The target is a CENP-V/GFA domain-containing protein: MHQGRCLCGGVTISTTEPVRDVTACHCGMCQTWGGGPLMAVECKGAAIAIDGEENIVRWQSSAWAERAFCRVCGTHLFYRLRDSDIYEIPAGFFSDEANKRLVSQIYIDNKPGYYSFAEQTPMLTEQDIIALYSSKT

The starting binder is a nanobody, numbered sequentially along its chain: ELQLVESGGGLVQAGGSLTVSCAASGFTISSAIMGWSRQAPGKERELVAYIGYHGSTSYEDTVKGRFTISRDNAKNTLYLQMNSLKPEDTAMYYCARGLPPADRWAYWGQGTQVTVSG

The predicted pose of the binder on its target:
Amino acid sequence: MHQGRCLCGGVTISTTEPVRDVTACHCGMCQTWGGGPLMAVECKGAAIAIDGEENIVRWQSSAWAERAFCRVCGTHLFYRLRDSDIYEIPAGFFSDEANKRLVSQIYIDNKPGYYSFAEQTPMLTEQDIIALYSSKT
Amino acid sequence: ELQLVESGGGLVQAGGSLTVSCAASGFTISSAIMGWSRQAPGKERELVAYIGYHGSTSYEDTVKGRFTISRDNAKNTLYLQMNSLKPEDTAMYYCARGLPPADRWAYWGQGTQVTVSG
């Protein structure tokens, strides 16, 4: 059981899944939302528990997704794919988890020029993401 | 080579039905969020319907109950069945792929024209 909380403590999210693999998203929406890449761990909705729902503001960021933050302290809580109930939770939300690793970067062709990560990871462009499912069986 | 090829448009009388299709190559539509948008002359492109990764569907309010989005995974083809067509449905219809978490639509086809005469 892994637990994170927003800065004020009004929202907690717990997961039974490992908090380990971090993906960085460099797309423009993520940059505008958080001031940098979204550095997230992926959690299935069936595997998480949320306390403090009354403090969560949800914003439908597209036809298929919402972004959420705490109304009290502004801590960003997740990006959620509504259809599949998949949560992308900022890695720093689980602040006590020591074994997080950057394992991939997406929308690398959208990354601003003022930063780069030293970690050598797969780096996927928009076209790579589009092609990712070309041979799925 | 990534392609979306729309087809099946045409002229139809008000109250009629038409199915447009979108053949995809270079990626698997069952692993994507797919949608249909339309653009009437002088108007912005607007989302009409989409189908999610697990088959859930969503429709723009003015087409609910009249339009049905579906896909045939064996043919890698997306469909829009349009019933009870109205002159205001006249538009160029495009299929598109959703791009989470960028939260925008990618379009690659030329579209297919649907014209509804009243």
């Amino acid at each position: 059981m892994h637990q994170g909380r927003c800065l004020c403590g009004g929202v907690t999210i717990s997961t039974t899944e490992p908090v380990r693999d971090v993906t960085a998203c460099h797309c423009g929406m993520c940059q505008t939302w958080g001031g940098g890449p979204l550095m997230a761990v992926e959690c299935k909705g069936a595997a998480i528990a949320i306390d403090g729902e009354e403090n969560i503001v949800r914003w439908q960021s597209s036809a298929w997704a919402e972004r959420a933050f705490c109304r009290v302290c502004g801590t960003h809580l997740f990006y959620r794919l509504r259809d599949s109930d998949i949560y992308e939770i900022p890695a720093g939300f689980f602040s006590d988890e020591a074994n997080k690793r950057l394992v991939s970067q997406i929308y690398i062709d959208n990354k601003p020029g003022y930063y780069s990560f030293a970690e050598q990871t797969p780096m996927l462009t928009e076209q790579d993401i589009i092609a990712l499912y070309s041979s799925k069986t | 080579e990534l392609q979306l090829v729309e087809s099946g448009g045409g002229l139809v009388q008000a109250g009629g039905s038409l199915t447009v299709s979108c053949a995809a190559s270079g990626f698997t539509i069952s692993s994507a969020i797919m949608g249909w948008s339309r653009q009437a002359p002088g108007k912005e492109r607007e989302l009409v319907a989409y189908i999610g990764y697990h088959g859930s569907t969503s429709y723009e309010d003015t087409v609910k109950g009249r339009f049905t989005i579906s896909r045939d995974n064996a043919k890698n083809t997306l469909y829009l069945q349009m019933n009870s067509l109205k002159p205001e449905d006249t538009a160029m219809y495009y299929c598109a792929r959703g791009l989470p978490p960028a939260d925008r639509w990618a379009y690659w086809g030329q579209g297919t024209q649907v014209t509804v005469s009243g």

All structures and binding outcomes here are computational predictions, and none comes from an experiment.

## Trial 1: positions 27 and 103

With F27L + D103T, the modelled interface deteriorates sharply against the starting design, which remains the current lead. In the lead, F27 in CDR1 rests on target I130, while D103 in CDR3 forms a salt bridge with target R67 and hydrogen bonds to S61, S62, W64 and Y79. The variant has no reliable pose, so its contacts are unknown, but neutral threonine cannot make that salt bridge.

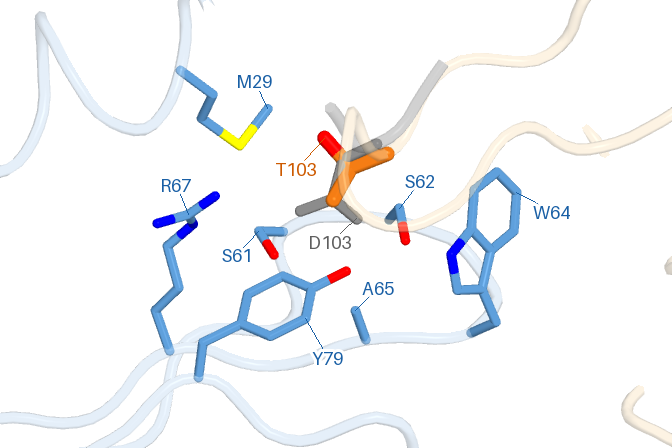
D103T, with the old side chain gray, the new one orange, and target residues including S61, W64, R67 and Y79 blue. Only one of the repeated predictions is pictured each time, with dashes for its possible hydrogen bonds; the text goes by what most predictions agree on, which may be fewer bonds.

## Trial 2: positions 28 and 97

T28A + R97E makes the modelled interaction weaker, and the binder's placement is uncertain. The lead's T28 hydrogen-bonds to the target backbone at Y133, and its R97 does so at I129 and I130. Alanine has no hydroxyl, and a carboxylate probably sits poorly beside backbone carbonyls and nonpolar I130.

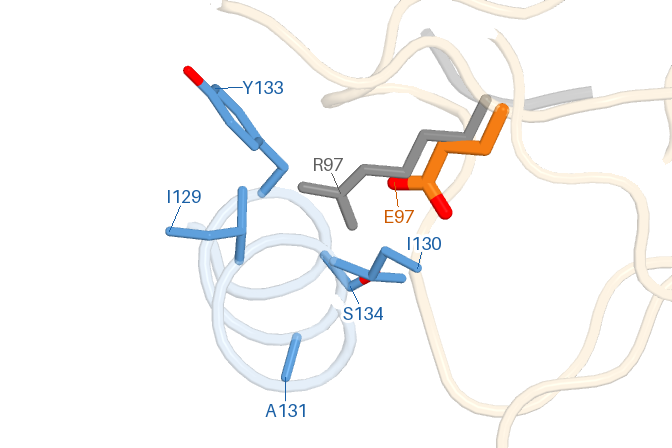
R97E beside target I129, I130 and Y133.

## Trial 3: positions 27 and 99

F27H + L99W gives a much weaker modelled interaction, with no dependable pose. Binder F27 and L99 both lie against I130 on a target helix, and L99 also meets E126. Histidine may be too polar for this surface, or tryptophan too large.

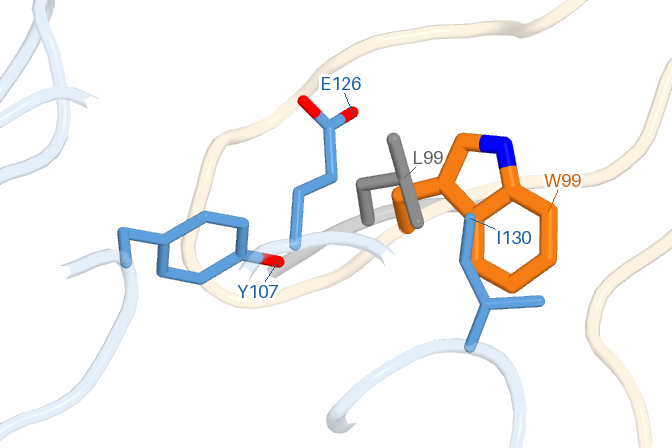
L99W with target Y107, E126 and I130.

## Trial 4: positions 98 and 99

The replacements are G98F + L99Y, and the modelled interface deteriorates greatly. In the lead, G98 only grazes target W64, while L99 fits against the helix. Adjacent aromatic rings could crowd or reshape CDR3, although the pose is too uncertain to tell.

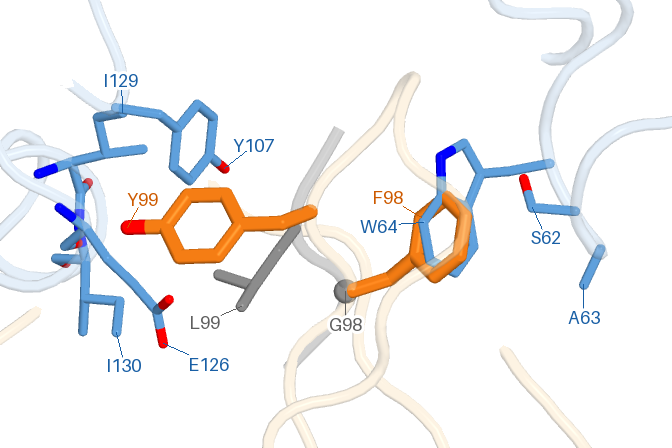
G98F + L99Y laid onto the lead's pose, near target W64, E126 and I130.

## Trial 5: positions 27 and 53

With F27M + Y53S, the modelled interface improves, and this variant becomes the current lead. Flexible, nonpolar M27 keeps the contact with target I130. In CDR2, S53 retains the backbone hydrogen bond to target D83 but gives up tyrosine's packing against L81, and binder P100 loses its contact with target W64. These contacts do not explain the gain.

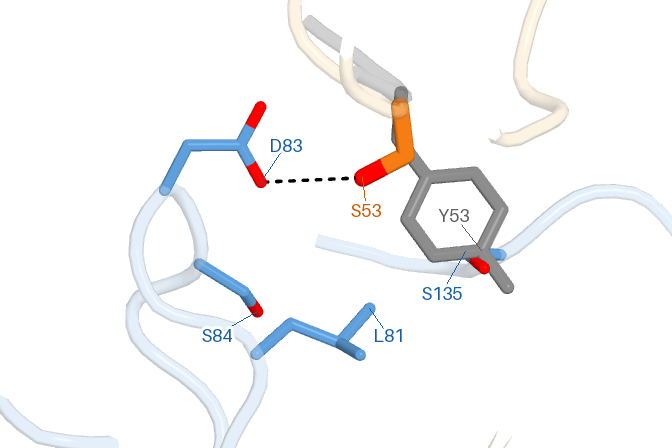
Y53S beside target L81, D83 and S84.

## Trial 6: positions 98 and 103

G98L + D103L leaves the modelled interaction far weaker and the pose unresolved. Leucine is close to aspartate in size, but cannot reproduce D103's bonds to target S61, W64, R67 and Y79. A side chain at binder position 98 may also restrict the loop.

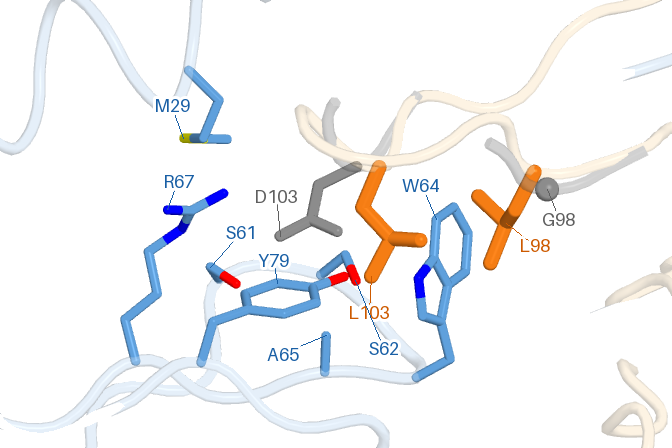
G98L + D103L superimposed on the lead's pose, with target S61, W64, R67 and Y79.

## Trial 7: positions 50 and 56

After Y50L + S56Y, the modelled interface deteriorates badly. In the lead's CDR2, Y50 contacts target A63 and W64 and bonds to the A63 backbone, while S56 hydrogen-bonds to target D83. No trustworthy pose emerges, but leucine lacks the hydroxyl, and tyrosine may be too long to stand in for serine.

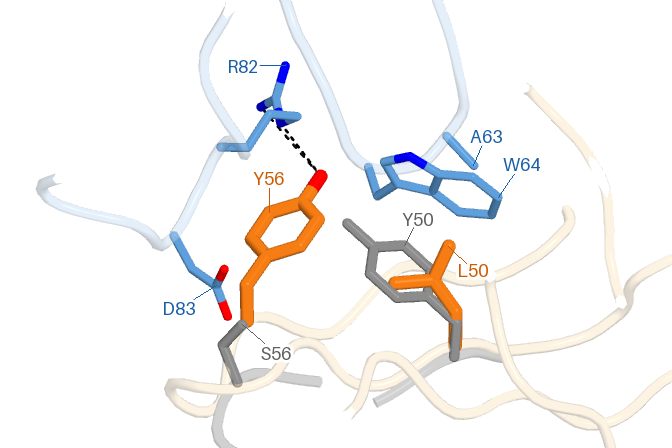
Y50L + S56Y near target A63, W64 and D83.

## Trial 8: positions 102 and 105

A102S + W105F weakens the modelled interaction greatly, leaving no clear binding mode. Binder A102 nestles against target C27 and Y107, and binder W105 against target W64. Both replacements look mild, yet added polarity or a smaller ring may spoil a close fit.

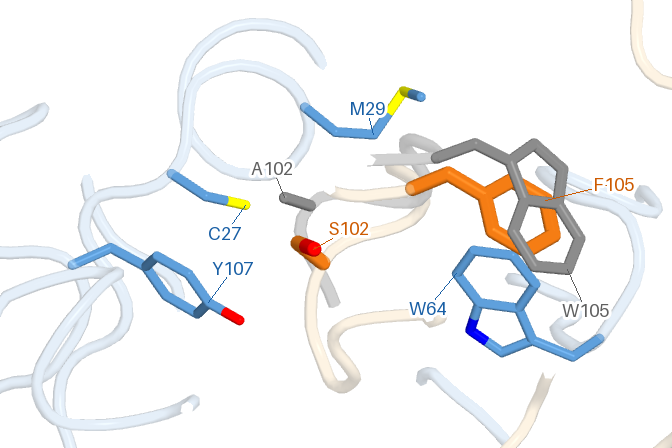
A102S + W105F with target C27, W64 and Y107.

## Trial 9: positions 31 and 99

With S31M + L99G, the modelled interaction gets much weaker, and the binder cannot be placed reliably. The lead's S31 only brushes target S134. Glycine removes the side chain that meets target E126 and I130, a plausible cause, though the pair does not isolate it.

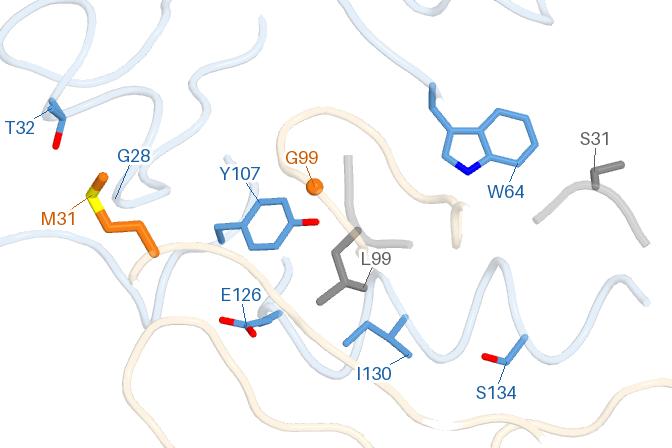
S31M + L99G with target E126, I130 and S134.

## Trial 10: positions 54 and 101

H54G + P101F makes the modelled interaction stronger, and both replacements join the current lead. G54 keeps a backbone hydrogen bond to target D83 but loses histidine's contact with S84. P101 lies against target C25, C30, Y79 and Y107, whereas F101 meets Y79, E88 and I106, keeping the backbone bond to R67 and adding one to Y79. The larger ring and freed backbone NH may both help, though G54 could share the credit. Elsewhere, binder P100 shifts from target Y79 and L81 to Y133, and binder Y107 gains a hydrogen bond to target E126.

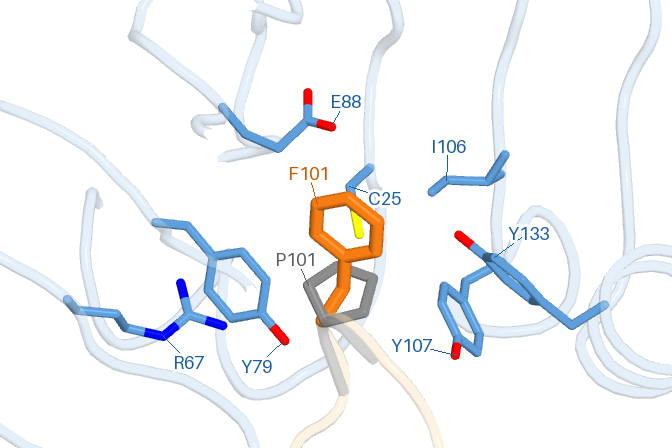
P101F among target R67, Y79, E88 and I106.

## Trial 11: positions 102 and 103

Under A102P + D103T, the modelled interface deteriorates severely, with no settled pose. Threonine again removes the charge facing target R67. Proline may also distort the backbone where A102 touches target C27 and Y107.

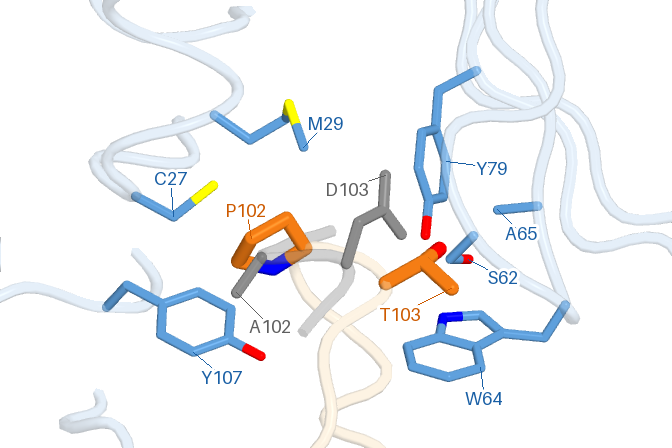
A102P + D103T placed on the lead's pose, near target C27, Y79 and Y107.

## Trial 12: positions 101 and 103

F101M + D103L yields a far weaker modelled interaction and an unreliable pose. Methionine removes the ring lying against target Y79, E88 and I106, while leucine offers nothing polar to target S61, S62 or R67. Each loss of D103 so far accompanies a large drop, suggesting that it matters, although it never changes alone.

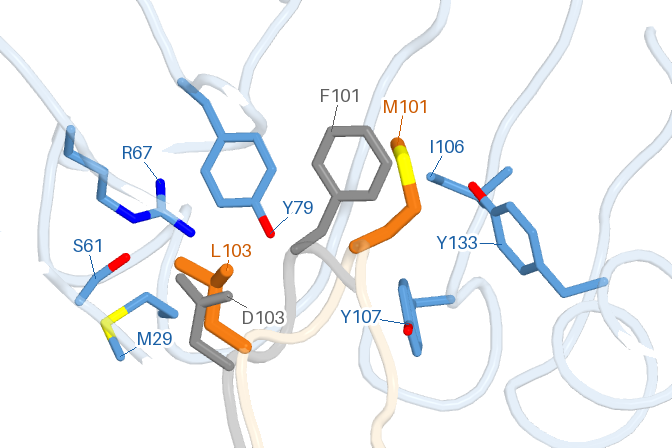
F101M + D103L overlaid on the lead's pose, with target R67, Y79 and I106.

## Trial 13: positions 50 and 101

With Y50F + F101E, the modelled interface deteriorates steeply, and the new contacts cannot be read. F50 lacks the hydroxyl that bonds to the backbone of target A63. E101 would bring negative charge near target E88 and nonpolar I106, which is probably unfavorable.

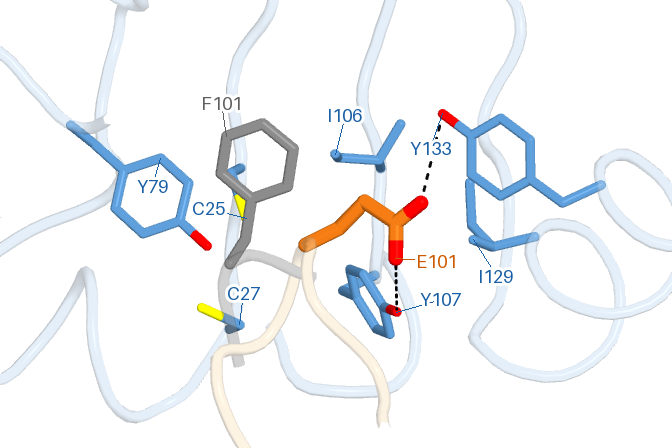
F101E with target C25, Y79 and I106.

## Trial 14: positions 30 and 99

S30M + L99V makes the modelled interaction much weaker, without a credible pose. Binder S30 scarcely reaches target S134. Valine remains hydrophobic, but being shorter and branched nearer the backbone, it may miss leucine's fit against target E126 and I130.

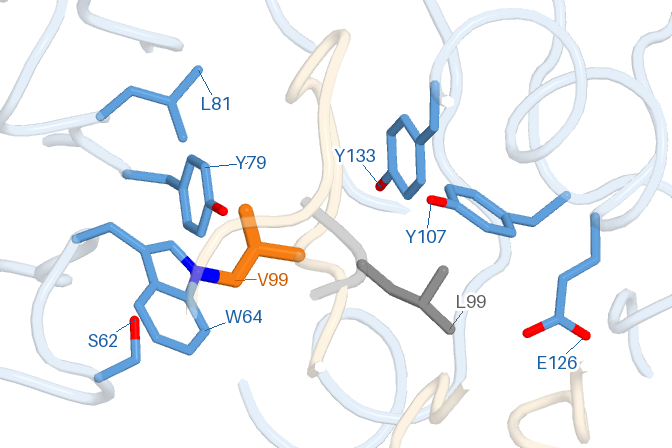
L99V with target W64, Y107 and E126.

## Trial 15: positions 33 and 97

After I33Y + R97L, the modelled interface improves, making this the current lead. Y33 keeps isoleucine's contact with target W64 and also reaches Y133. L97 gives up arginine's hydrogen bonds to target I130 and S134 but still rests on I130, so nonpolar contact appears sufficient there. Binder Y107 also gains a hydrogen bond to target Q127. Either replacement could account for the gain.

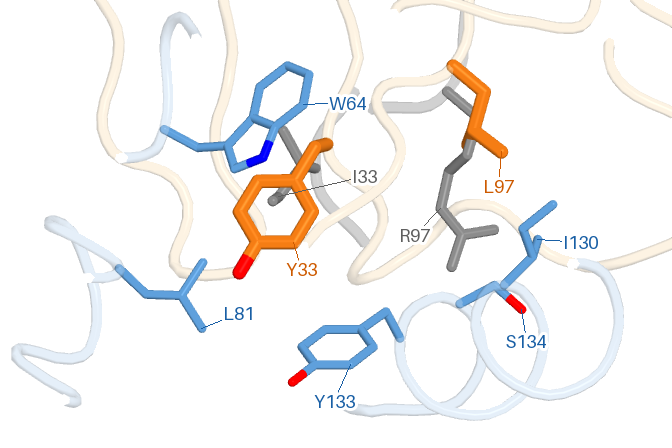
I33Y + R97L with target W64, I130 and Y133.

## Trial 16: positions 32 and 100

A32F + P100T leaves the modelled interaction about the same, so the current lead stays. F32 leans on target I130 and Y133, where alanine makes little contact. T100 keeps the backbone bond to target Y107 but trades I129 and Y133 for L81, and binder S56 loses its bond to target D83. Gains and losses may cancel.

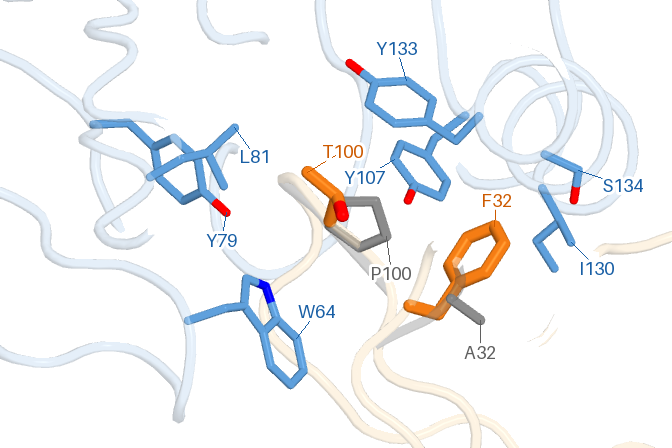
A32F + P100T among target L81, Y107, I130 and Y133.

## Trial 17: positions 28 and 104

With T28F + R104Y, the modelled interaction gets far weaker. F28 touches target K136 in place of T28's backbone hydrogen bond to S134. Y104 hydrogen-bonds to target E126, probably a poor substitute for arginine's salt bridge, though either replacement may contribute.

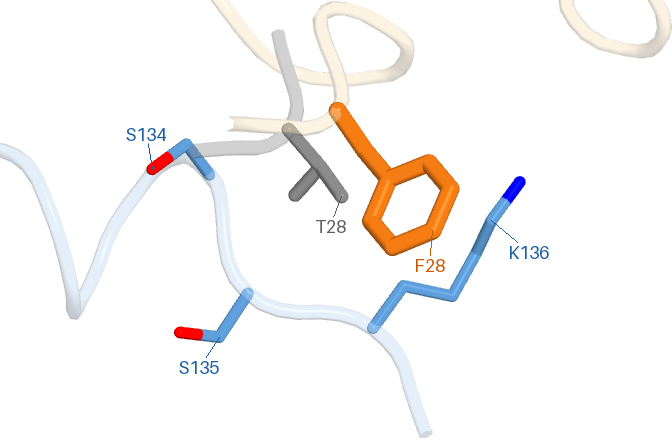
T28F beside target S134, S135 and K136.

## Trial 18: positions 56 and 102

S56G + A102Y causes a large deterioration of the modelled interface. G56 loses the hydrogen bond to target D83. Y102 only skims target C27, Y107 and their neighbors, where alanine fits closely, suggesting that the ring is too big to settle. Binder F101 also shifts its contacts, and binder L97 leaves target I130.

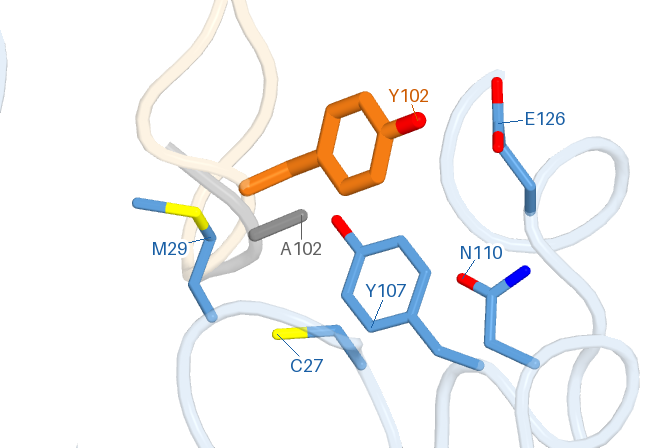
A102Y near target C27, M29 and Y107.

## What this target wants from a binder

The best design is that of trial 15, carrying F27M + I33Y + Y53S + H54G + R97L + P101F. Its interface is confidently predicted, and its modelled interaction is far stronger than the starting design's.

Its sequence is: ELQLVESGGGLVQAGGSLTVSCAASGMTISSAYMGWSRQAPGKERELVAYIGSGGSTSYEDTVKGRFTISRDNAKNTLYLQMNSLKPEDTAMYYCALGLPFADRWAYWGQGTQVTVSG

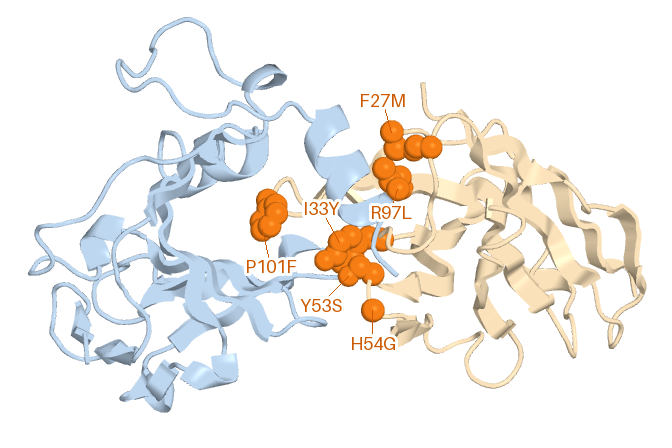
The final complex, with the target pale blue, the binder pale orange and side chains that differ from the start as orange spheres.

The predictions favor an interface carried mainly by CDR3, although paired replacements make each preference an inference. Binder position 103 suits aspartate, facing target R67 and nearby hydrogen-bond donors, and 104 suits arginine, facing target E126. Beside them, the models prefer leucine at 99, an aromatic ring at 101 and a small alanine at 102.

Around this core, nonpolar binder residues at 27 and 97 cover target I130, and binder Y33, Y50 and W105 gather around target W64. Small polar residues at 28 and 56 hydrogen-bond to target S134 and D83, respectively. The predictions argue against neutralizing 103 or 104, placing acids at 97 or 101, resizing 99, or adding bulk at 98 or 102.